# Shaping a Minibinder for a Bacillaceae Acetyltransferase

The surface covered by this binder, on a putative acetyltransferase from Bacillaceae, combines aromatic and aliphatic side chains from a helix and its adjoining loop with nearby polar residues on strands. The binder has 64 residues, forming three helices and a short C-terminal tail.

Target sequence: MIDTENIKIMEIESRFEREAKRVILAGMEEYFGFIDHSLNPDLDDILLSYQKVGSKFLIAVFEARVIATAAVVKEDEGTARLVRMSVVKEFRRSGIGRRMLRSMERYAFQTGYRKLVLETHREWEQAIRFYMDNGYEMYVDDGQRAHMWKDVITNSCSPEDFS

Starting binder sequence: MEYEPMSEEVLEEFMELADKGPIKEVMKDFRENLERSEKRGNITPEESKSYLRKLYDYSSPPFV

The two are predicted to dock like this:
């Protein structure tokens, strides 16, 4: 039984970069079936890659280990794109993915974004269900990729969403 | 998919396959094609990496 009260969500720090990269690449390996470090250049220096105004990279830490990641990058003046969402397999269904998503939505709202958008491969049904369960809607289905979005102004005003 | 020496046309065929999935099988077949094409001298190692990056970026879930 995982004690979720001892999971801390925080901004990425240099001491956790290597582990955050490892967590993300494990998720990519699950999706693609292989790892190739050269294909993910933002992960070579996460602090540098996500230092732009309007970007944010969060990690979840349990017992000094990174167990989840999430990031946003600015897509346009009112829209941030959710990227690099990953949860270590043992912590899936613990609620940490939802907590990371809420933390990022709070950041997006506080920063002045109206929308969070994302894409995922249509075949990754678990990811699509996760986002739909958390209030994301599909706005384009081009047959291969689910393009999903959420309005963070109206959906982030609930006190429960800021907990 | 039966082997065809790698080219831009073959890459586009793989992009269409990746759009339909299953992505793991498509990527496995693509990487085997790259490996065979490189071994047979059809493409250089640098070209092989370039093709792999193109399909990987095309097929990637939540982006950087």
């Amino acid at each position: 039984m995982i004690d979720t009260e001892n999971i801390k969500i925080m901004e990425i720090e240099s001491r956790f970069e290597r582990e955050a990269k490892r967590v993300i690449l494990a998720g990519m390996e699950e999706y693609f079936g292989f790892i190739d470090h050269s294909l993910n250049p933002d992960l070579d220096d996460i602090l540098l890659s996500y230092q732009k105004v309007g970007s944010k990279f969060l990690i979840a830490v349990f017992e000094a280990r990174v167990i989840a990641t999430a990031a946003v990058v600015k897509e346009d003046e009112g829209t941030a794109r959710l990227v690099r969402m990953s949860v270590v397999k043992e912590f899936r269904r613990s609620g940490i993915g939802r907590r990371m998503l809420r933390s990022m939505e709070r950041y997006a709202f506080q920063t002045g974004y109206r929308k969070l958008v994302l894409e995922t491969h249509r075949e990754w049904e678990q990811a699509i269900r996760f986002y739909m369960d958390n209030g994301y809607e599909m706005y384009v289905d081009d047959g291969q990729r689910a393009h999903m979005w959420k309005d963070v102004i109206t959906n982030s005003c609930s006190p429960e969403d800021f907990s | 998919m039966e082997y065809e020496p790698m080219s831009e046309e073959v890459l586009e065929e793989f992009m269409e396959l990746a759009d339909k999935g299953p992505i793991k099988e498509v990527m496995k077949d693509f990487r085997e094609n790259l490996e065979r094409s490189e071994k047979r001298g059809n493409i250089t190692p640098e070209e092989s990496k370039s093709y792999l990056r193109k399909l990987y970026d095309y097929s990637s879930p939540p982006f950087v």

Initially, the binder's second helix lies against target Y31, F32 and F34, and its third reaches target L39 and N40. Its first helix meets target H121 and Q144, while the tail passes target E119 and T120.

All structures and binding outcomes here are computed, not measured. Each design mutates the best binder so far, called the current lead, and mutations always refer to binder positions.

## Design 1: S7->N

Binder S7 sits in a loop and has no lasting contact with the target. Carrying S7->N, the binder is predicted to attach with about equal firmness. Asparagine finds no partner either, which probably explains the indifference. The starting binder remains the current lead.

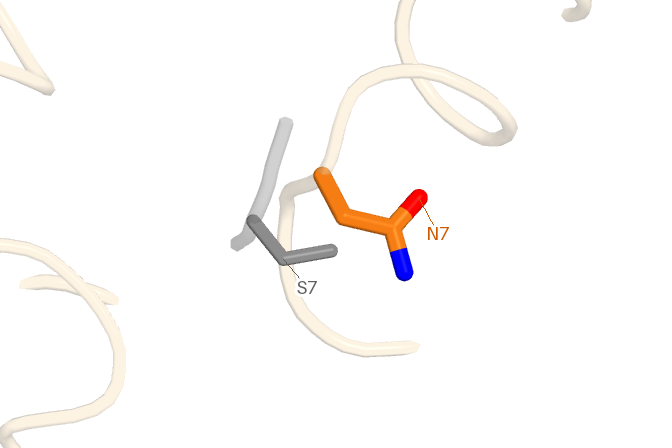
S7->N, with the old side chain gray and the new one orange; target residues, blue in close-ups, are too distant to appear here. Each close-up shows one of several predicted models, with close polar atoms joined by dashes; the text follows the consensus of the predictions, so the two can differ.

## Design 2: Y56->F

In helix 3, binder Y56 rests against target M28, F32, F34, L39 and N40 and hydrogen-bonds to N40. Our model suggests that Y56->F greatly hinders recognition of the target. No reliable complex emerges, and the mutation is dropped. Phenylalanine keeps the ring and lacks only the hydroxyl, so the bond to target N40 is the likely loss.

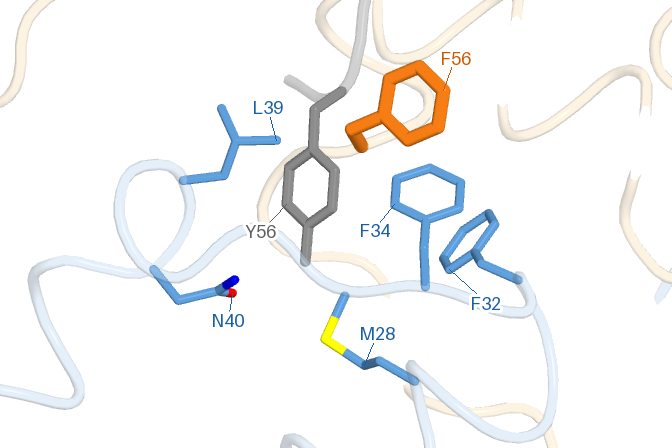
Y56->F among target M28, F32, F34, L39 and N40.

## Design 3: D57->E

Binder D57, also in helix 3, only grazes target L39. In this binder, D57->E is predicted to reduce binding sharply. The variant cannot be placed with certainty and is discarded. It keeps the charge and adds just a methylene group, and the contacts do not explain so large an effect.

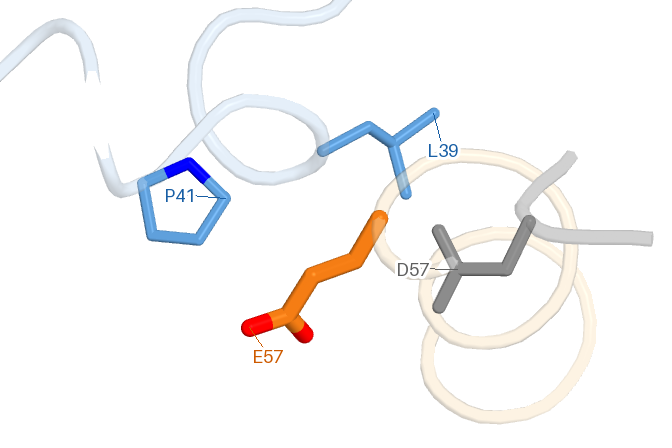
D57->E overlaid on the earlier pose, near target L39 and P41.

## Design 4: D19->E/Y56->F/F63->M

Binder D19 in helix 1 touches target Q144, Y56 bonds to target N40, and F63 in the tail has no stable partner. Carrying these mutations, the binder is expected to attach far less firmly. Its position is unresolved, and the current lead stands. Y56->F could account for this alone, leaving its companions unjudged.

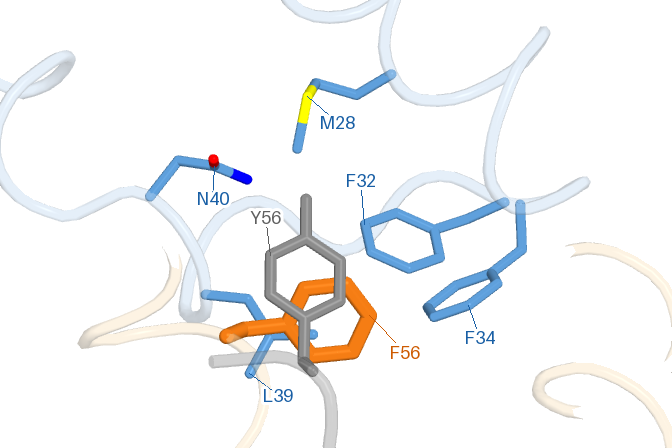
Y56->F overlaid on the earlier pose, with target M28, F32, F34, L39 and N40.

## Design 5: A18->V/P22->Y/Y56->F

The backbone of binder A18 in helix 1 hydrogen-bonds to target H121, loop residue P22 makes no persistent contact, and Y56 occupies its site beside target N40. Our model suggests that this combination severely hinders recognition. No dependable arrangement is found, and nothing is kept. The larger side chains at 18 and 22 apparently cannot make up for the missing hydroxyl.

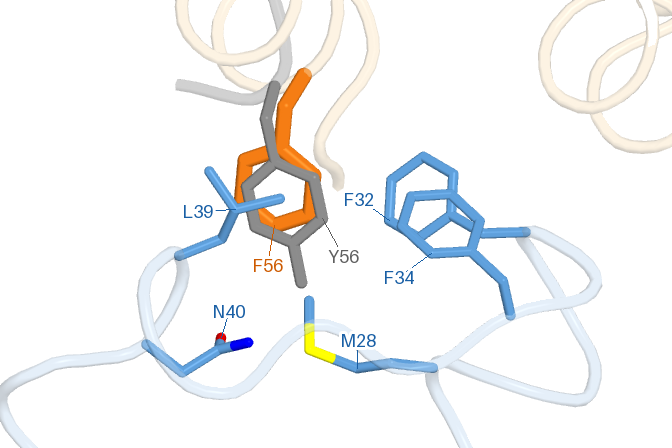
Y56->F beside target M28, F32, F34, L39 and N40.

## Design 6: G21->M/R31->Y/R53->M

Binder loop residue G21 brushes target E123, R31 in helix 2 leans on target F34, and R53 in helix 3 meets target L39. In this binder, the mutations greatly reduce predicted binding. The complex is poorly defined, and the set is rejected. Replacing glycine may strain the loop, and removing the arginines makes an acidic binder more negative, but neither cause is isolated.

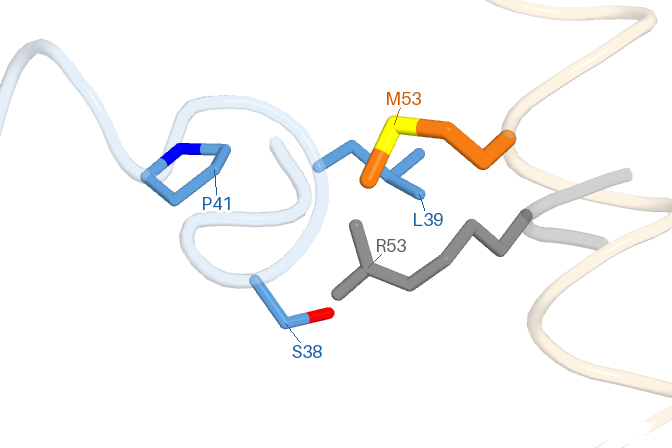
R53->M near target S38, L39 and P41.

## Design 7: R53->K/P62->S/V64->M

Binder R53 touches target L39. In the tail, P62 lies against target E119 and T120, while V64 has no regular partner. Carrying these mutations, the binder is predicted to attach more firmly, and it becomes the current lead.

Binder K53 keeps the contact with target L39 and hydrogen-bonds to its backbone. Binder S62 bonds to the backbone of target L82 and E119 and pairs, main chain to main chain, with target M85 and E119. Binder M64 nestles against target G27, M28, Y31 and S86, its backbone bonding to target M85 and R92. Elsewhere, binder Y58 gains contact with target R145.

Proline lacks an amide hydrogen, so serine plausibly frees the tail to pair like a strand, while methionine reaches farther than valine. The mutations arrive together, however, and share the credit.

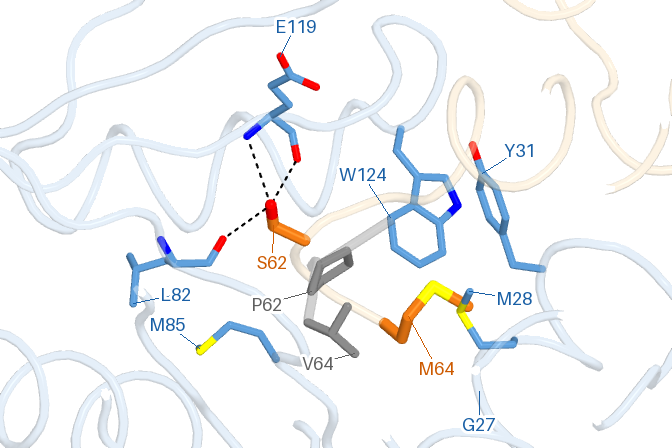
V64->M and P62->S, with the old binder overlaid on the new pose, among target G27, M28, Y31, L82, M85, E119 and W124.

## Design 8: A18->D/P22->I/M27->Q

Binder A18 bonds through its backbone to target H121, P22 skims target E123, and M27 in helix 2 presses against target F32 and F34. Our model suggests that these mutations strongly hinder recognition. They yield no trustworthy complex and are dropped. A polar amide may suit the aromatic rings less well than methionine does, although the other changes could contribute.

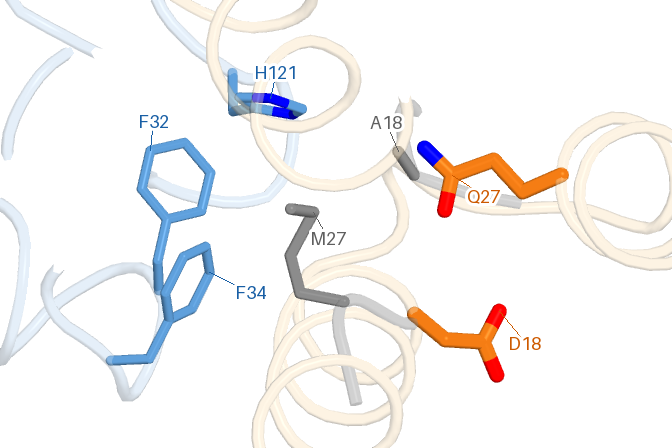
M27->Q and A18->D overlaid on the earlier pose, with target F32, F34 and H121.

## Design 9: S7->N

In the current lead, binder S7 still has no enduring target contact. In this binder, S7->N does not appreciably alter predicted binding. Asparagine again stays out of the interface, consistent with Design 1, and is not retained.

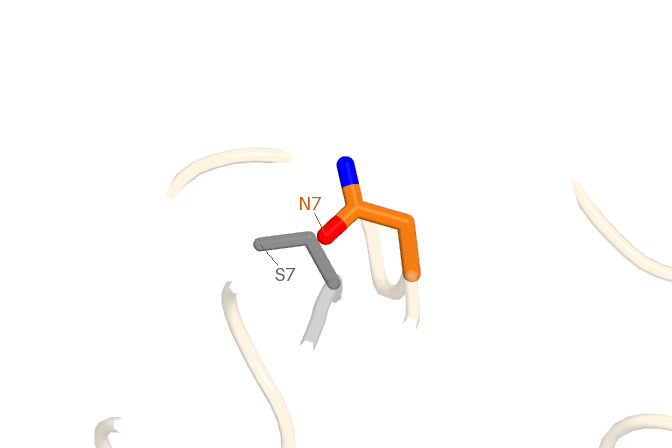
S7->N, with no target residue near enough to draw.

## Design 10: D19->P/K53->E/F63->L

Binder D19 touches target Q144, K53 bonds to the backbone of target L39, and F63 now sits among target M85, A127, F130 and Y131. Carrying these mutations, the binder is expected to attach much less firmly. No clear binding mode remains, so the current lead is unchanged. Each mutation is suspect: proline can disturb helix 1, glutamate cannot donate lysine's hydrogen bond, and leucine offers less surface than phenylalanine.

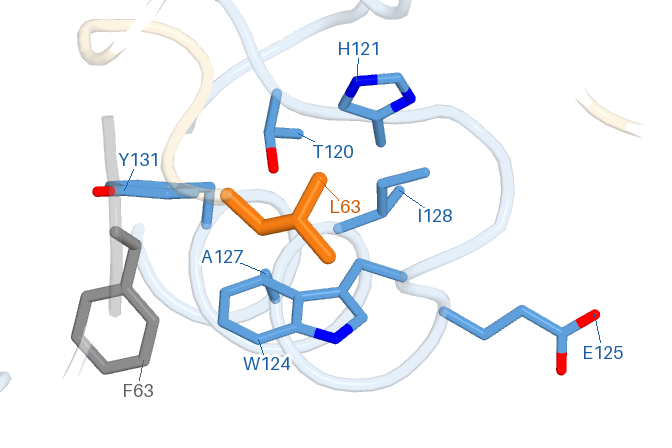
F63->L overlaid on the earlier pose, near target T120, W124, A127 and Y131.

## Design 11: S60->N

At the base of the tail, binder S60 makes only glancing contact with target M28, F32 and R145. Our model suggests that S60->N hinders recognition. Asparagine does settle against target F32, but a short polar group beside that ring may shed water without compensation. An added contact need not be a gain, and serine stays.

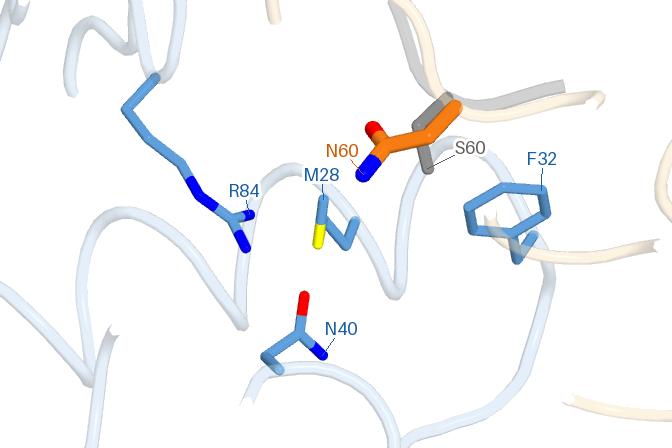
S60->N with target M28, F32, N40 and R84.

## Design 12: S60->R

The same serine, on the fringe of target M28, F32 and R145, now becomes arginine. In this binder, S60->R is predicted to boost binding, and the variant becomes the current lead.

Binder R60 lies against both M28 and F32 of the target, despite the nearby positive charge of target R84. Binder S62 gains a hydrogen bond to target R81 and contact with target E119, and binder F63 pairs with the backbone of target R84. In exchange, binder Y56, Y58 and S62 lose interactions with target M28, R145 and L82, respectively. Arginine's long hydrocarbon stem probably covers nonpolar surface that serine and asparagine cannot span.

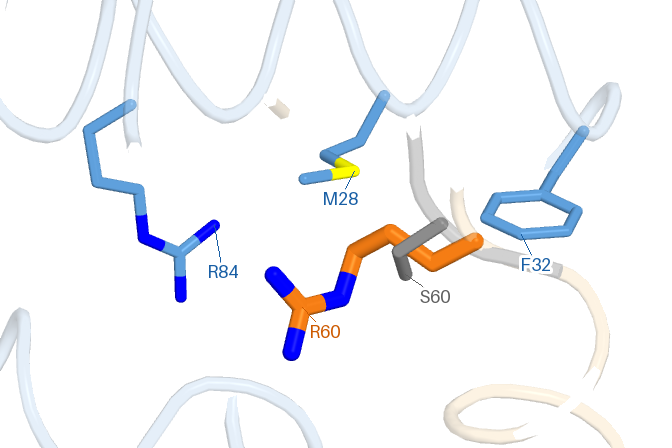
S60->R with target M28, F32 and R84.

## Design 13: R31->W/R60->E/S62->W

Binder R31 contacts target F34, R60 covers target M28 and F32, and S62 bonds to target R81 and E119. Carrying these mutations, the binder is predicted to attach far less firmly. Its placement becomes uncertain, and the set is discarded. Tryptophan at 62 removes the hydroxyl and may crowd the target strand. Any attraction between binder E60 and target R84 seems insufficient to rescue the combination.

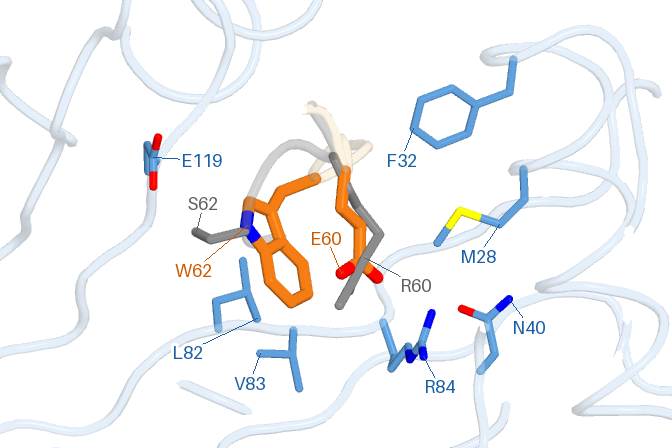
S62->W and R60->E overlaid on the earlier pose, near target M28, F32, L82, R84 and E119.

## Design 14: L52->A/Y56->W/P61->I

Binder L52 in helix 3 touches target L39, Y56 adjoins target F32, F34, L39 and N40, and P61 in the tail meets target Y31, T120 and W124. Our model suggests that this trio greatly hinders recognition. No convincing complex forms, and the current lead holds. Alanine may leave a gap, tryptophan may miss tyrosine's hydrogen bond, and losing proline may loosen the tail.

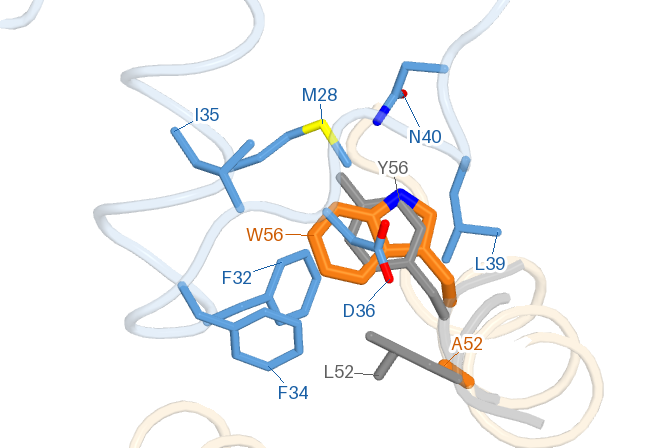
Y56->W and L52->A near target M28, F32, F34, L39 and N40.

## Design 15: R31->W/Y56->N/F63->S

Binder R31 and Y56 both touch target F34, with Y56 also bonding to target N40. Binder F63 sits among target L118, T120, W124, A127 and Y131. In this binder, the mutations are computed to reduce binding steeply. The variant has no well-defined position and is set aside. Small polar residues at 56 and 63 probably leave both aromatic sites underfilled, though the individual effects are unknown.

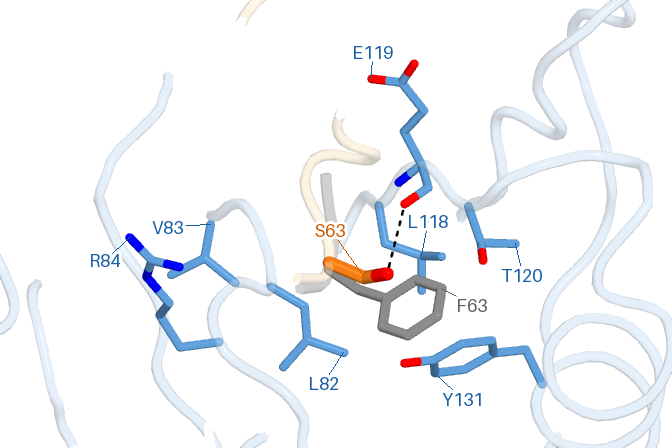
F63->S near target L82, R84, L118, T120 and Y131.

## Design 16: F14->Y/E16->K/S59->A

Binder F14 and E16 in helix 1 have no sustained target contact, while S59 in helix 3 touches target F32. Carrying these mutations, the binder is expected to attach more firmly, and all three pass into the current lead.

Binder Y14 and K16 remain outside the interface, and A59 still touches target F32. In the tail, S62 adds a backbone hydrogen bond to target E119, and F63 adds contact with target M85. Alanine favors helices and suits a nonpolar neighbor, while lysine may ease repulsion within the acidic binder. Either could steady the fold, but the contacts single out no cause.

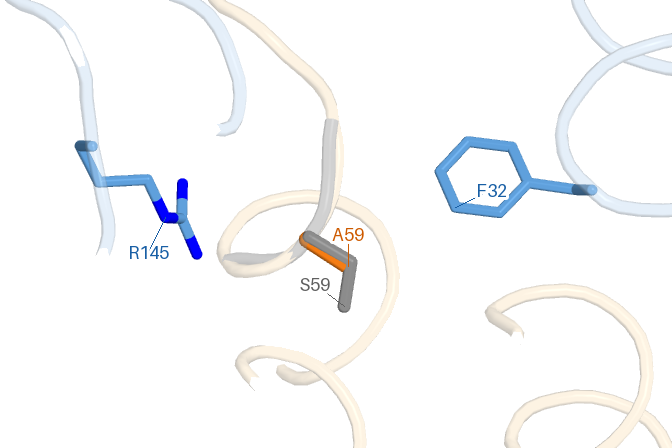
S59->A beside target F32 and R145.

## Design 17: S62->F/F63->I/M64->W

Binder S62 bonds to target R81 and E119, F63 fills the site around target W124 and Y131, and M64 touches target M28, Y31 and W124. Our model suggests that these mutations severely hinder recognition, and they are not kept.

The tail still pairs with the target backbone, but binder F62 lacks the bond to target R81. Binder I63 gains target L82 while losing L118, W124 and A127. Binder W64 trades target Y31 for M85 and loses its bond to target R84, and binder R60 leaves target M28. Backbone pairing thus appears insufficient without well-fitting side chains.

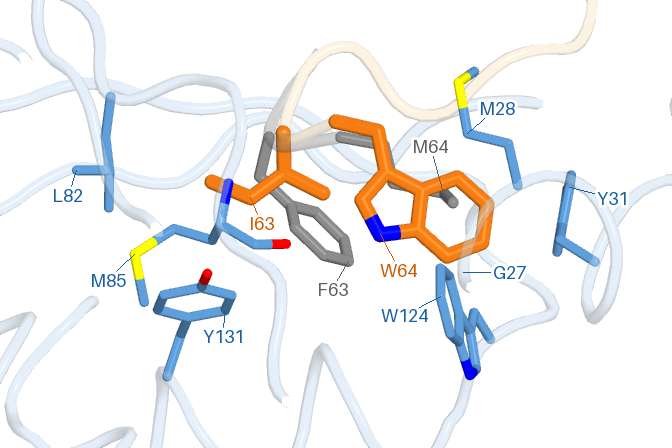
F63->I and M64->W among target G27, M28, Y31, L82, M85, W124 and Y131.

## Design 18: K53->Q/Y56->F/Y58->Q

Along helix 3, binder K53, Y56 and Y58 touch and hydrogen-bond to target L39, N40 and R145, respectively. In this binder, the mutations greatly reduce modelled binding. No secure placement is found, and the current lead stays. The result fits a continuing need for the hydroxyl of binder Y56, although either glutamine may add to the loss.

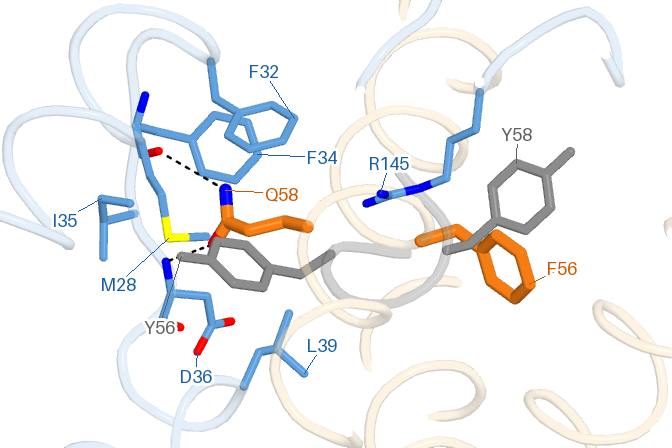
Y56->F and Y58->Q near target M28, F32, F34, L39 and R145.

## Design 19: L52->V/D57->S/R60->Q

Binder L52 rests on target L39, D57 lightly brushes the same residue, and R60 spans target M28 and F32. Carrying these mutations, the binder is predicted to attach much less firmly. The bound arrangement is unclear, and the variant is dropped. Valine and serine may weaken helix 3, and glutamine is shorter than arginine, but these effects cannot be separated.

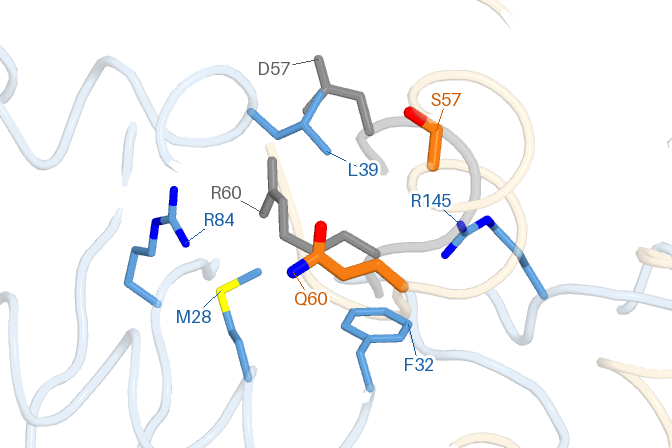
R60->Q and D57->S with target M28, F32, L39, R84 and R145.

## What the predictions favor

The best binder overall is Design 16, which carries F14->Y/E16->K/R53->K/S59->A/S60->R/P62->S/V64->M, accumulated through Designs 7, 12 and 16. It is predicted to bind far better than the starting binder, and its interface is modelled with confidence.

Final binder sequence: MEYEPMSEEVLEEYMKLADKGPIKEVMKDFRENLERSEKRGNITPEESKSYLKKLYDYARPSFM

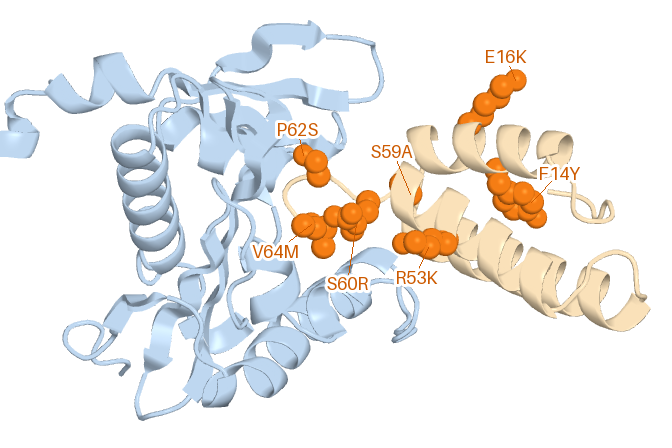
The final complex, with the target pale blue, the binder pale orange and side chains that differ from the start as orange spheres.

The predictions favor a binder that covers target Y31, F32, F34 and L39 with nonpolar surface, supplied by binder I23, M27 and L52 and the long side chains of K24, R31 and K53. Tyrosine at binder position 56 has direct support, probably because it combines a packing ring with a hydroxyl for target N40. So does arginine at 60, lying across target M28 and F32.

They also favor a tail that pairs with the backbone of target R84, M85 and E119. Here that means proline at 61, a small hydrogen-bonding serine at 62, an aromatic phenylalanine at 63 and a flexible methionine at 64. These preferences, like alanine at 59, rest on grouped mutations and are less certain.

The predictions argue against phenylalanine at 56, glutamate at 57 and asparagine at 60, each unfavorable alone despite looking conservative. More tentatively, they discourage bulk at 62, a polar residue at 27, and smaller side chains at 52 and 63.